The binder covered a surface of RelE, the toxin of a bacterial addiction module, formed by two helices and a neighbouring strand. Alanines and larger aliphatic side chains gave this surface a nonpolar character, with acidic and basic groups scattered among them.

Target sequence: MNLKIVVRKQAEADIAAAAIWYDQQNPGLGTEYLRAVDVCIASIARNPAMYATVYRTVKRALLRRFPYGIFYIITNENIVIIACLHGKQNPNRIKSRS

The starting design was a 91-residue minibinder with three helices: NRKRRKREKRRARRLRRIIKPLIKILYKILKSQLKAIKGKKGKHKSKADKKIEKKLERKLEAYKKKMKIVEKADKEELLDILRELIEEEEQ

Modelled complex:
Amino acid sequence: MNLKIVVRKQAEADIAAAAIWYDQQNPGLGTEYLRAVDVCIASIARNPAMYATVYRTVKRALLRRFPYGIFYIITNENIVIIACLHGKQNPNRIKSRS
Amino acid sequence: NRKRRKREKRRARRLRRIIKPLIKILYKILKSQLKAIKGKKGKHKSKADKKIEKKLERKLEAYKKKMKIVEKADKEELLDILRELIEEEEQ
């Protein structure tokens, strides 16, 4: 049975804020970022154990083209996406969410 | 005045341009989540699973309403949608 992708509200907010920021820099860039997010989430869903653990049980999958990582945990029934953060952001944000 | 109204119209158009695809991708993810829980072995769906399913249905409906509103929303309505999307806490 395939695990279900669950996106936490804070991760939704991360994705939204970055998409808006990118589109403000260059119209259409936010949409390209969102496509990269979609592809990355699909990849996590296919192979949730594939990506490296970066803090306790939290795993990270990097986006293509954009310096962002999608952070998630695996439970018995779910893949829970807890953050989508820029590589230069403070790693303590993962600790507070995990 | 006319200059302020033109800037607000431009900003509303830019907001709508990114808010629409953002809502669409979040809606797609939620719909996929709901599909997965509905496809779970129905005869042993737990009380917790049923609660999650109802929460997802409500959230999905809220996104559907946002998709309808965004086409005709003015700047202030678009800003309200944006604030909800970037808010970290669900209410």

Its first helix lay across the target's helices and strand, its second supplied polar contacts, and its third rested against the alanine-rich helix. A script chose the substitutions, applying them each time to the best design so far, called the working design. Every structure here, and every gain, loss or lack of effect, was estimated by computation rather than measured. Residues belong to the binder unless identified as the target's.

## Design 1: Asp49Glu + Leu85Phe

Asp49Glu + Leu85Phe ranked higher than the start and became the working design. Position 49, in helix 2, made no lasting target contact in either form. In helix 3, Leu85 had only grazed the target, whereas Phe85 formed a backbone hydrogen bond with target Lys9. Elsewhere, Arg17 and Ile29 gained contacts while Lys40 and Ile86 lost some. The aromatic ring may have seated the binder better, although the two substitutions were not separated.

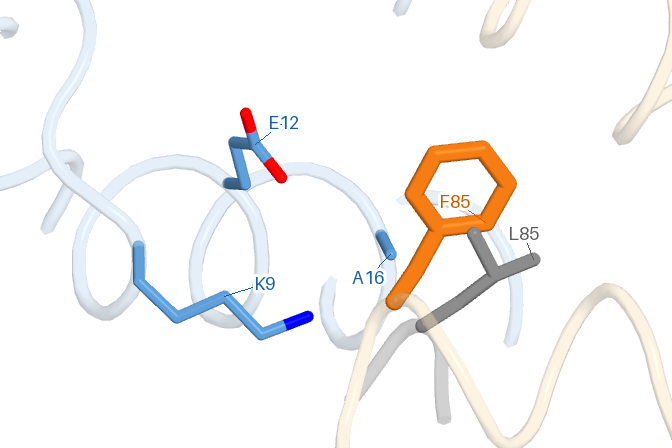
Leu85Phe, with the old side chain in gray, the new one in orange, and target Lys9, Glu12 and Ala16 in blue. Each close-up shows one of several predicted models, with close polar atoms joined by dashes; only those that persist from model to model count as bonds in the text.

## Design 2: Arg4Asp

Arg4Asp was predicted to be harmless, but brought no gain and was not kept. Neither residue engaged the target from this site early in helix 1, which probably explains why reversing the charge mattered so little. The hydrogen bond from Tyr63 to target Glu12 disappeared without evident cost.

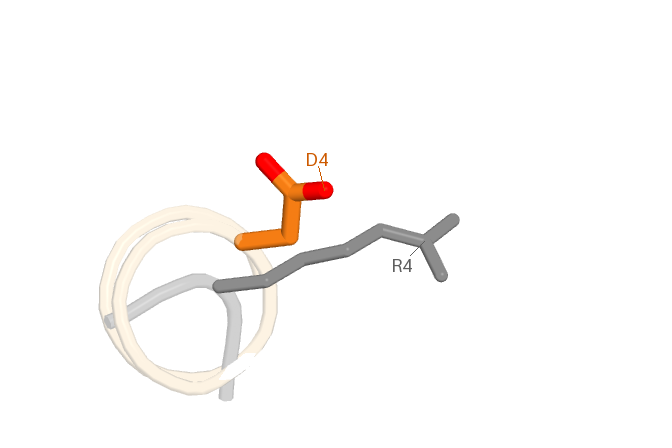
Arg4Asp, with no target residue near enough to be drawn.

## Design 3: Leu82Ala

Leu82Ala was predicted to destabilize the complex and was discarded. Leu82, in helix 3, had rested against target Ile20, which the methyl group of alanine scarcely reached. Contacts gained by Ile18, Phe85 and Ile86 apparently did not repay the loss of this hydrophobic pairing.

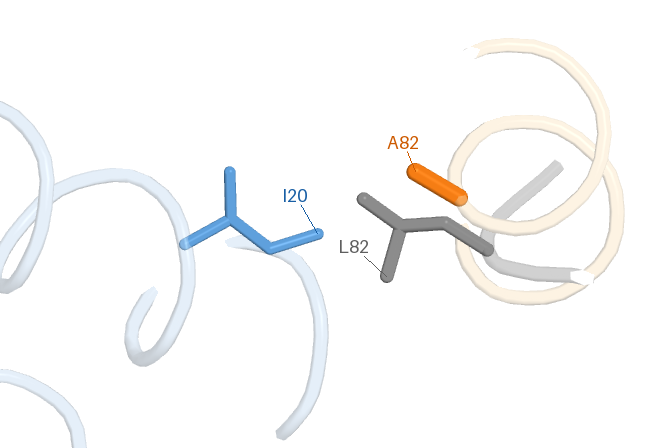
Leu82Ala beside target Ile20.

## Design 4: Lys59Tyr + Tyr63Glu

Lys59Tyr + Tyr63Glu ranked far lower than the working design. Both original helix 2 residues had engaged target Glu12, Lys59 through a salt bridge and Tyr63 through a hydrogen bond. The variant could not be placed reliably on the target. Removing a positive charge and adding a negative one near that glutamate plausibly turned attraction into repulsion.

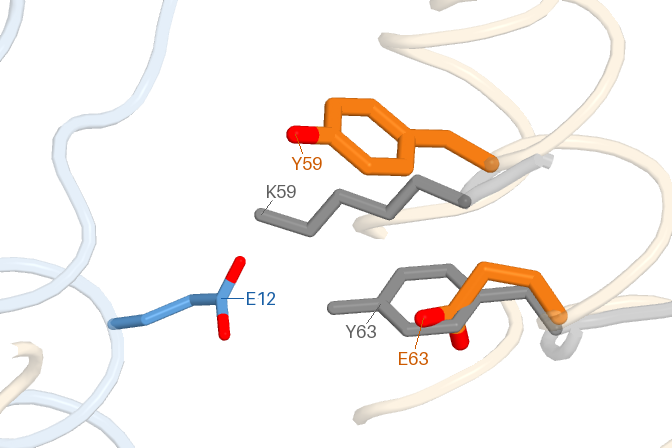
Lys59Tyr + Tyr63Glu near target Glu12.

## Design 5: Leu22Ile + Leu26Asn

With Leu22Ile + Leu26Asn, the binder was predicted to bind far worse. In helix 1, Leu22 had contacted target Ala16 and Leu34, and Leu26 had lain against target Glu12. No dependable arrangement emerged for the new complex. Isoleucine branches close to the backbone, while asparagine is polar and a poor helix former, so either could have disturbed the fit.

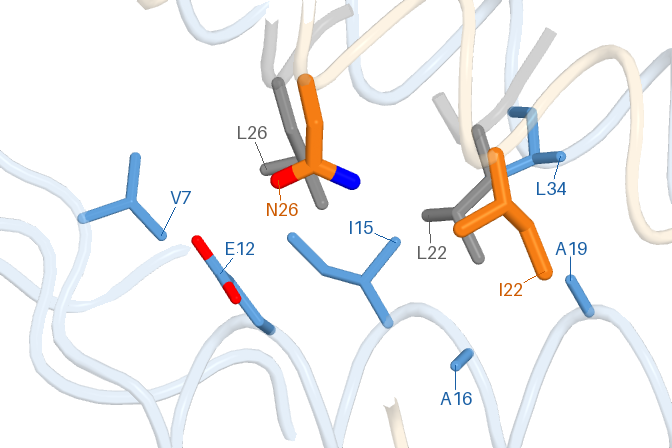
Leu22Ile + Leu26Asn with target Val7, Glu12, Ile15, Ala16, Ala19 and Leu34.

## Design 6: Leu22Ile

Leu22Ile alone was predicted to be very harmful. Ile22 kept leucine's partners and added target Ala19 and Ile20, but along the same helix Arg17, Pro21 and Ile29 lost their contacts with target Thr31, Leu34 and Ile41, respectively. Branching at the beta carbon may have shifted the helix, so that a residue touching more of the target made the overall fit poorer.

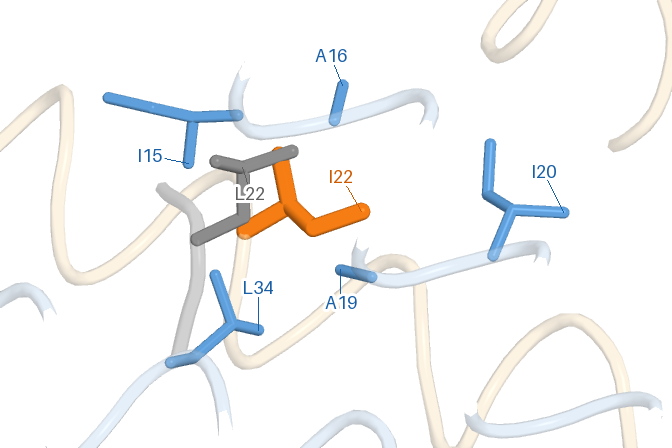
Leu22Ile among target Ile15, Ala16, Ala19, Ile20 and Leu34.

## Design 7: Arg14Asn + Phe85Val

Arg14Asn + Phe85Val was predicted to destabilize the complex greatly. Arg14, in helix 1, had only brushed target Asp23, while Phe85 had made the backbone hydrogen bond with target Lys9. The variant's position was too uncertain for its contacts to be read. Losing the large ring was a plausible cause, but a contribution from Asn14 could not be excluded.

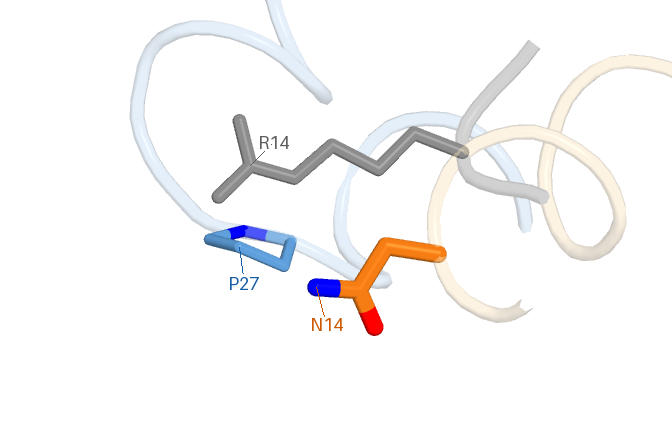
Arg14Asn near target Pro27.

## Design 8: Glu49Leu

Glu49Leu ranked about level with the working design, which retained its glutamate. Neither side chain held a contact with the target, although Arg14 newly met target Pro27. This indifference to charge at position 49 suggested, without proving, that the gain in design 1 came from Phe85.

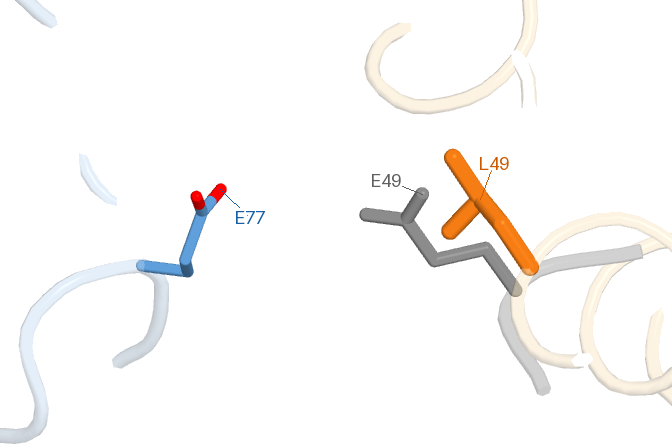
Glu49Leu with target Glu77.

## Design 9: Lys59Arg

Far worse binding was predicted for Lys59Arg. Arginine preserved the salt bridge with target Glu12, so the local contact did not explain the result. Farther away, some contacts appeared, but Arg17 lost target Thr31 and Ile29 lost target Ile5 and Ile41. Accommodating the broader guanidinium group may have displaced helix 1.

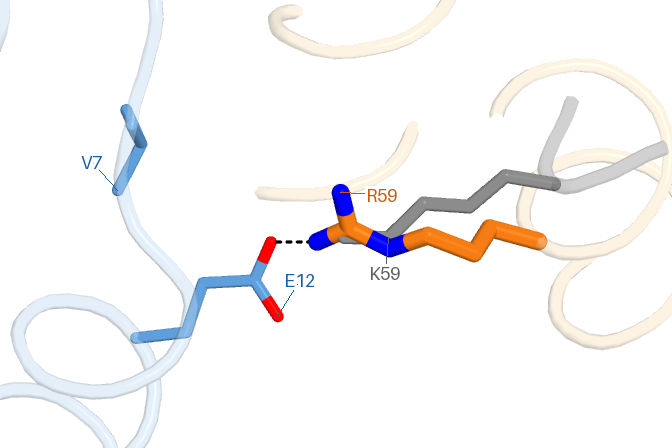
Lys59Arg beside target Val7 and Glu12.

## Design 10: Leu26Lys + Phe85Ala

Leu26Lys + Phe85Ala ranked much lower. The original residues had met target Glu12 and Lys9, respectively, and the variant yielded no trustworthy binding geometry. Although lysine could in principle pair with that glutamate, the substitutions together removed much nonpolar bulk from the interface. Their separate costs remained unknown.

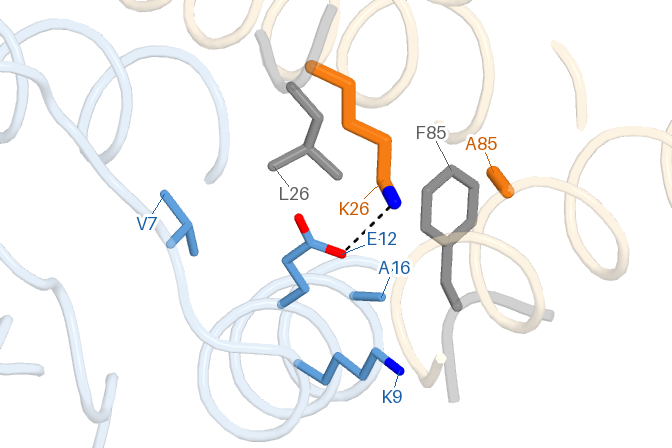
Leu26Lys + Phe85Ala with target Val7, Lys9, Glu12 and Ala16.

## Design 11: Leu22Phe + Glu89Ala

Leu22Phe + Glu89Ala left predicted binding essentially unchanged and was not adopted. Phe22 retained target Ala16 and Leu34 and also reached target Glu12 and Ile15, while position 89, in the terminal loop, had no steady partner before or after. Elsewhere, Gln33 gained a hydrogen bond and Tyr63 and Glu84 lost theirs. Phenylalanine, like leucine, lacks a beta branch, so shape near the backbone seemed more important than size at position 22.

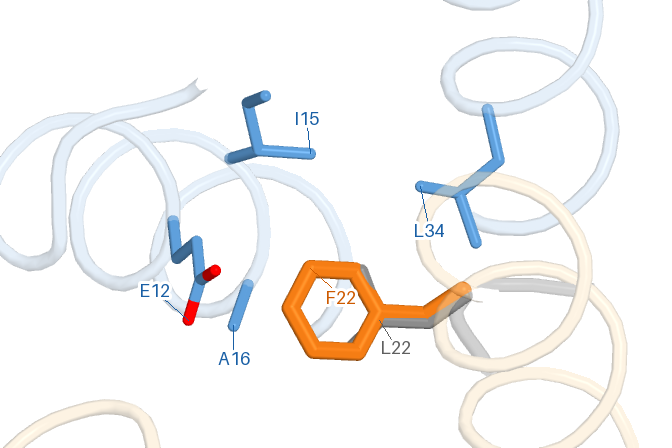
Leu22Phe among target Glu12, Ile15, Ala16 and Leu34.

## Design 12: Arg17Lys

Arg17Lys was predicted to be neutral, and arginine stayed. In helix 1, Lys17 maintained the backbone hydrogen bond with target Thr31 but lacked arginine's salt bridge with target Asp23. That ion pair therefore appeared to contribute little, as is common where water competes for charged groups.

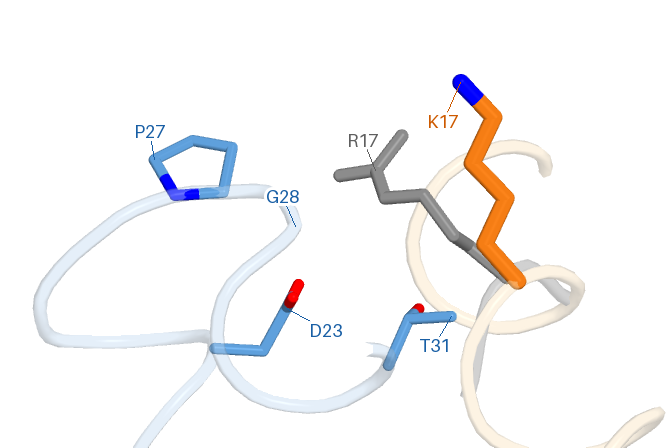
Arg17Lys near target Asp23, Pro27, Gly28 and Thr31.

## Design 13: Phe85Lys

Phe85Lys was predicted to destabilize the complex severely. Lysine formed a salt bridge with target Glu12, but the backbone hydrogen bonds linking positions 84 and 85 to target Lys9 vanished, as did the bond from Tyr63 to target Glu12. This single substitution isolated the importance of Phe85, whose ring perhaps held the end of helix 3 in place as a flexible, charged chain could not.

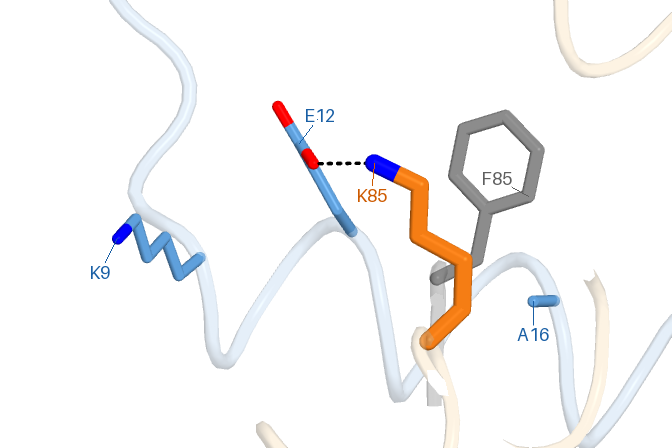
Phe85Lys with target Lys9, Glu12 and Ala16.

## Design 14: Leu26Met

Leu26Met was predicted to bind better and was carried into the working design. Methionine kept the contact with target Glu12 and extended to target Val7 on the strand, while Phe85 also settled against target Glu12. A longer, unbranched and still nonpolar side chain probably filled the space between the target's helix and strand more fully.

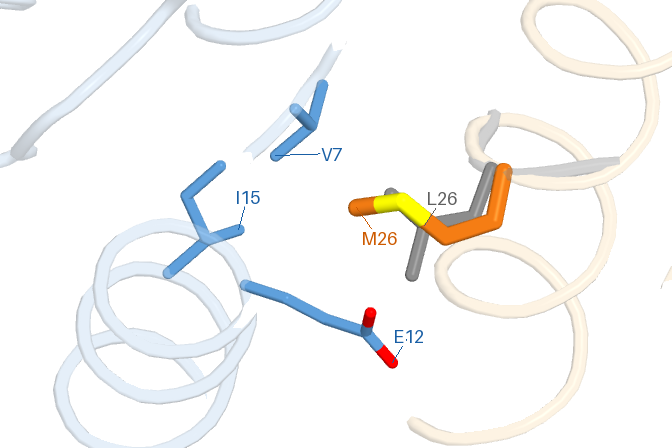
Leu26Met beside target Val7, Glu12 and Ile15.

## Design 15: Ile18Trp + Lys28His

Ile18Trp + Lys28His ranked far below the new working design. In helix 1, Ile18 had fitted against target Ala19, Asp23 and Gly30, and Lys28 had formed a salt bridge with target Asp38. The calculation left the variant's placement unresolved. Tryptophan may have been too bulky, and histidine, mostly uncharged at neutral pH, would replace lysine poorly, but neither was tested alone.

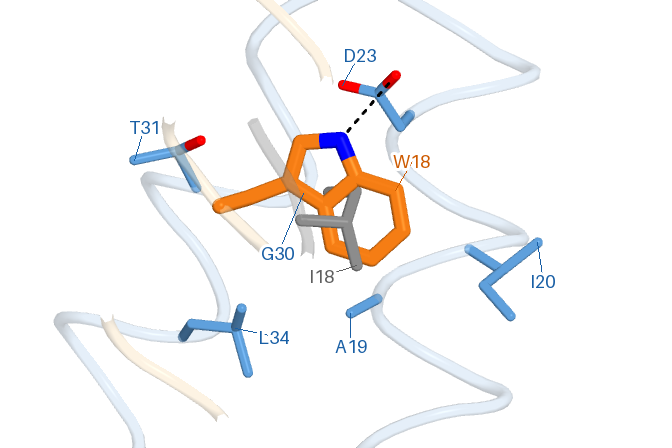
Ile18Trp among target Ala19, Ile20, Asp23, Gly30, Thr31 and Leu34.

## Design 16: Phe85Gln + Glu89Arg

Phe85Gln + Glu89Arg was predicted to be highly harmful. Gln85 hydrogen-bonded to target Glu12 and touched target Ala16, but positions 84 and 85 again lost their backbone bonds with target Lys9. Whereas Glu89 had hardly met the target, Arg89 lay against target Ala13 and Ala17 and paired with target Asp14, while approaching the like charges of target Arg93 and Arg97. The missing ring, charge repulsion or both may have outweighed the new contacts.

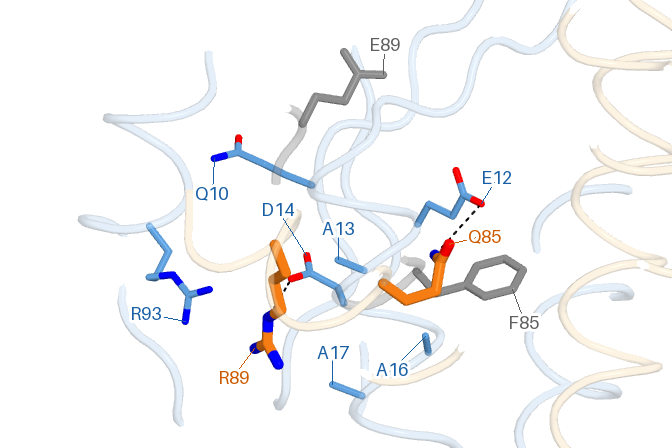
Phe85Gln + Glu89Arg, with the old binder superimposed on the new pose, near target Gln10, Glu12, Ala13, Asp14, Ala16, Ala17 and Arg93.

## Design 17: Ala36Ile + Ile86Leu

Ala36Ile + Ile86Leu was predicted to stabilize the complex and became the working design. In helix 1, Ile36 kept alanine's contact with target Lys4 and added target Asn2. In helix 3, Leu86 retained target Ile20 and added target Ala16 and Ala17. Gln33 and Ile37 also gained contacts with the strand, although Tyr63 lost its hydrogen bond. Packing thus broadened at separate parts of the interface, and either substitution or both could have supplied the gain.

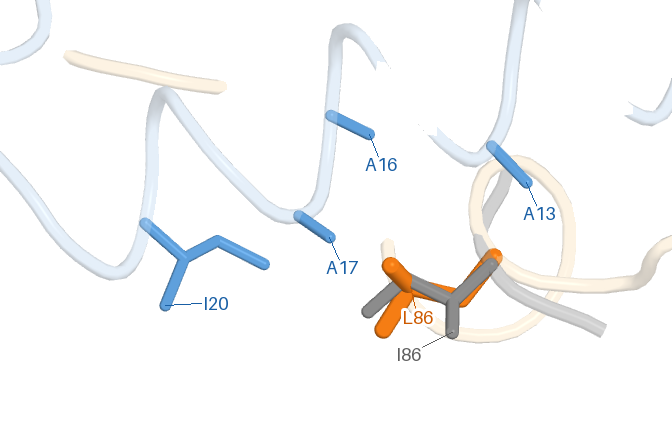
Ile86Leu with target Ala13, Ala16, Ala17 and Ile20.

## Design 18: Ile29Val + Ile52Leu

Ile29Val + Ile52Leu ranked about the same and was not kept. In helix 1, the shorter Val29 still met target Ile5 and Val7 but no longer reached target Ile41. In helix 2, Leu52 skimmed target Lys4, where isoleucine had made no lasting contact. Preserving nonpolar contact with the strand seemed sufficient at position 29, at least in this pairing.

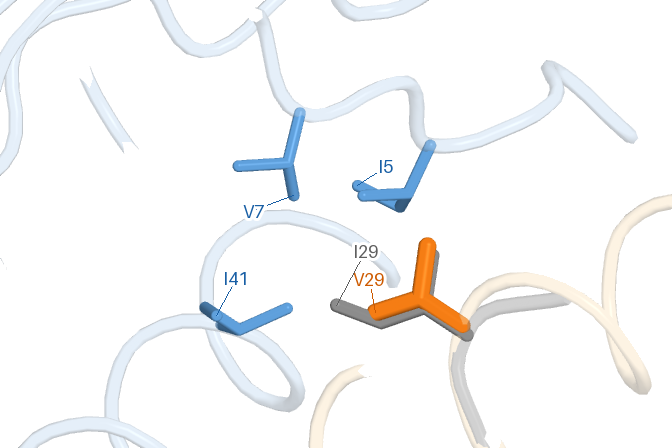
Ile29Val beside target Ile5, Val7 and Ile41.

## The final design

The best design overall was design 17, which carried Leu26Met + Ala36Ile + Asp49Glu + Leu85Phe + Ile86Leu. It ranked far higher than the start, and its interface was predicted with confidence.

Final sequence: NRKRRKREKRRARRLRRIIKPLIKIMYKILKSQLKIIKGKKGKHKSKAEKKIEKKLERKLEAYKKKMKIVEKADKEELLDILREFLEEEEQ

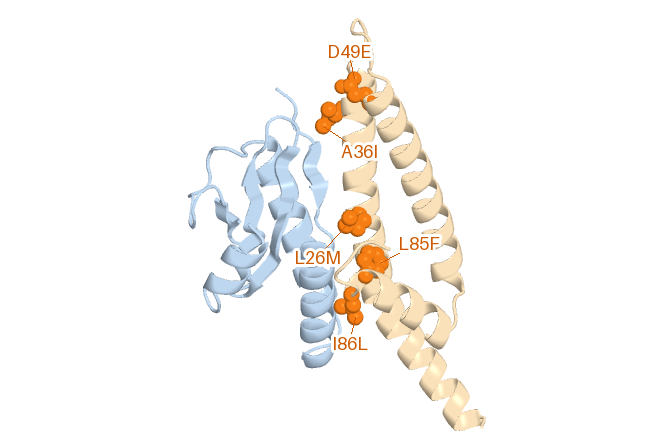
The whole final complex, with the target in pale blue, the binder in pale orange and the side chains that differ from the start as orange spheres.

Against this surface of RelE, the predictions favored a nonpolar face on helix 1, built from Ile18, Pro21, Leu22, Ile25, Met26 and Ile29 and extended along the target's strand by Gln33, Ile36 and Ile37. Methionine was preferred to leucine at position 26. Position 22 suited leucine and rejected isoleucine, while paired substitutions tolerated phenylalanine there and valine at position 29. On helix 3, the favored residues were leucine at 82 to reach target Ile20, phenylalanine at 85 beside target Lys9 and Glu12, and leucine at 86, tested only together with Ile36.

Among polar positions, the predictions accepted arginine or lysine at 17, and the best design retained Lys28 opposite target Asp38. Lysine was strongly preferred to arginine at 59, although its salt bridge was not among the final contacts. Positions 4 and 49, outside the interface, appeared permissive.

The predictions argued against shortening Leu82 to alanine or exchanging Phe85 for a charged residue. Paired substitutions also cautioned against small or polar residues at 85, polar ones at 26, great bulk at 18, and like charges beside target Glu12 or Arg93. Overall, they favored well-fitted hydrophobic side chains, even over replacements that offered a new salt bridge or hydrogen bond.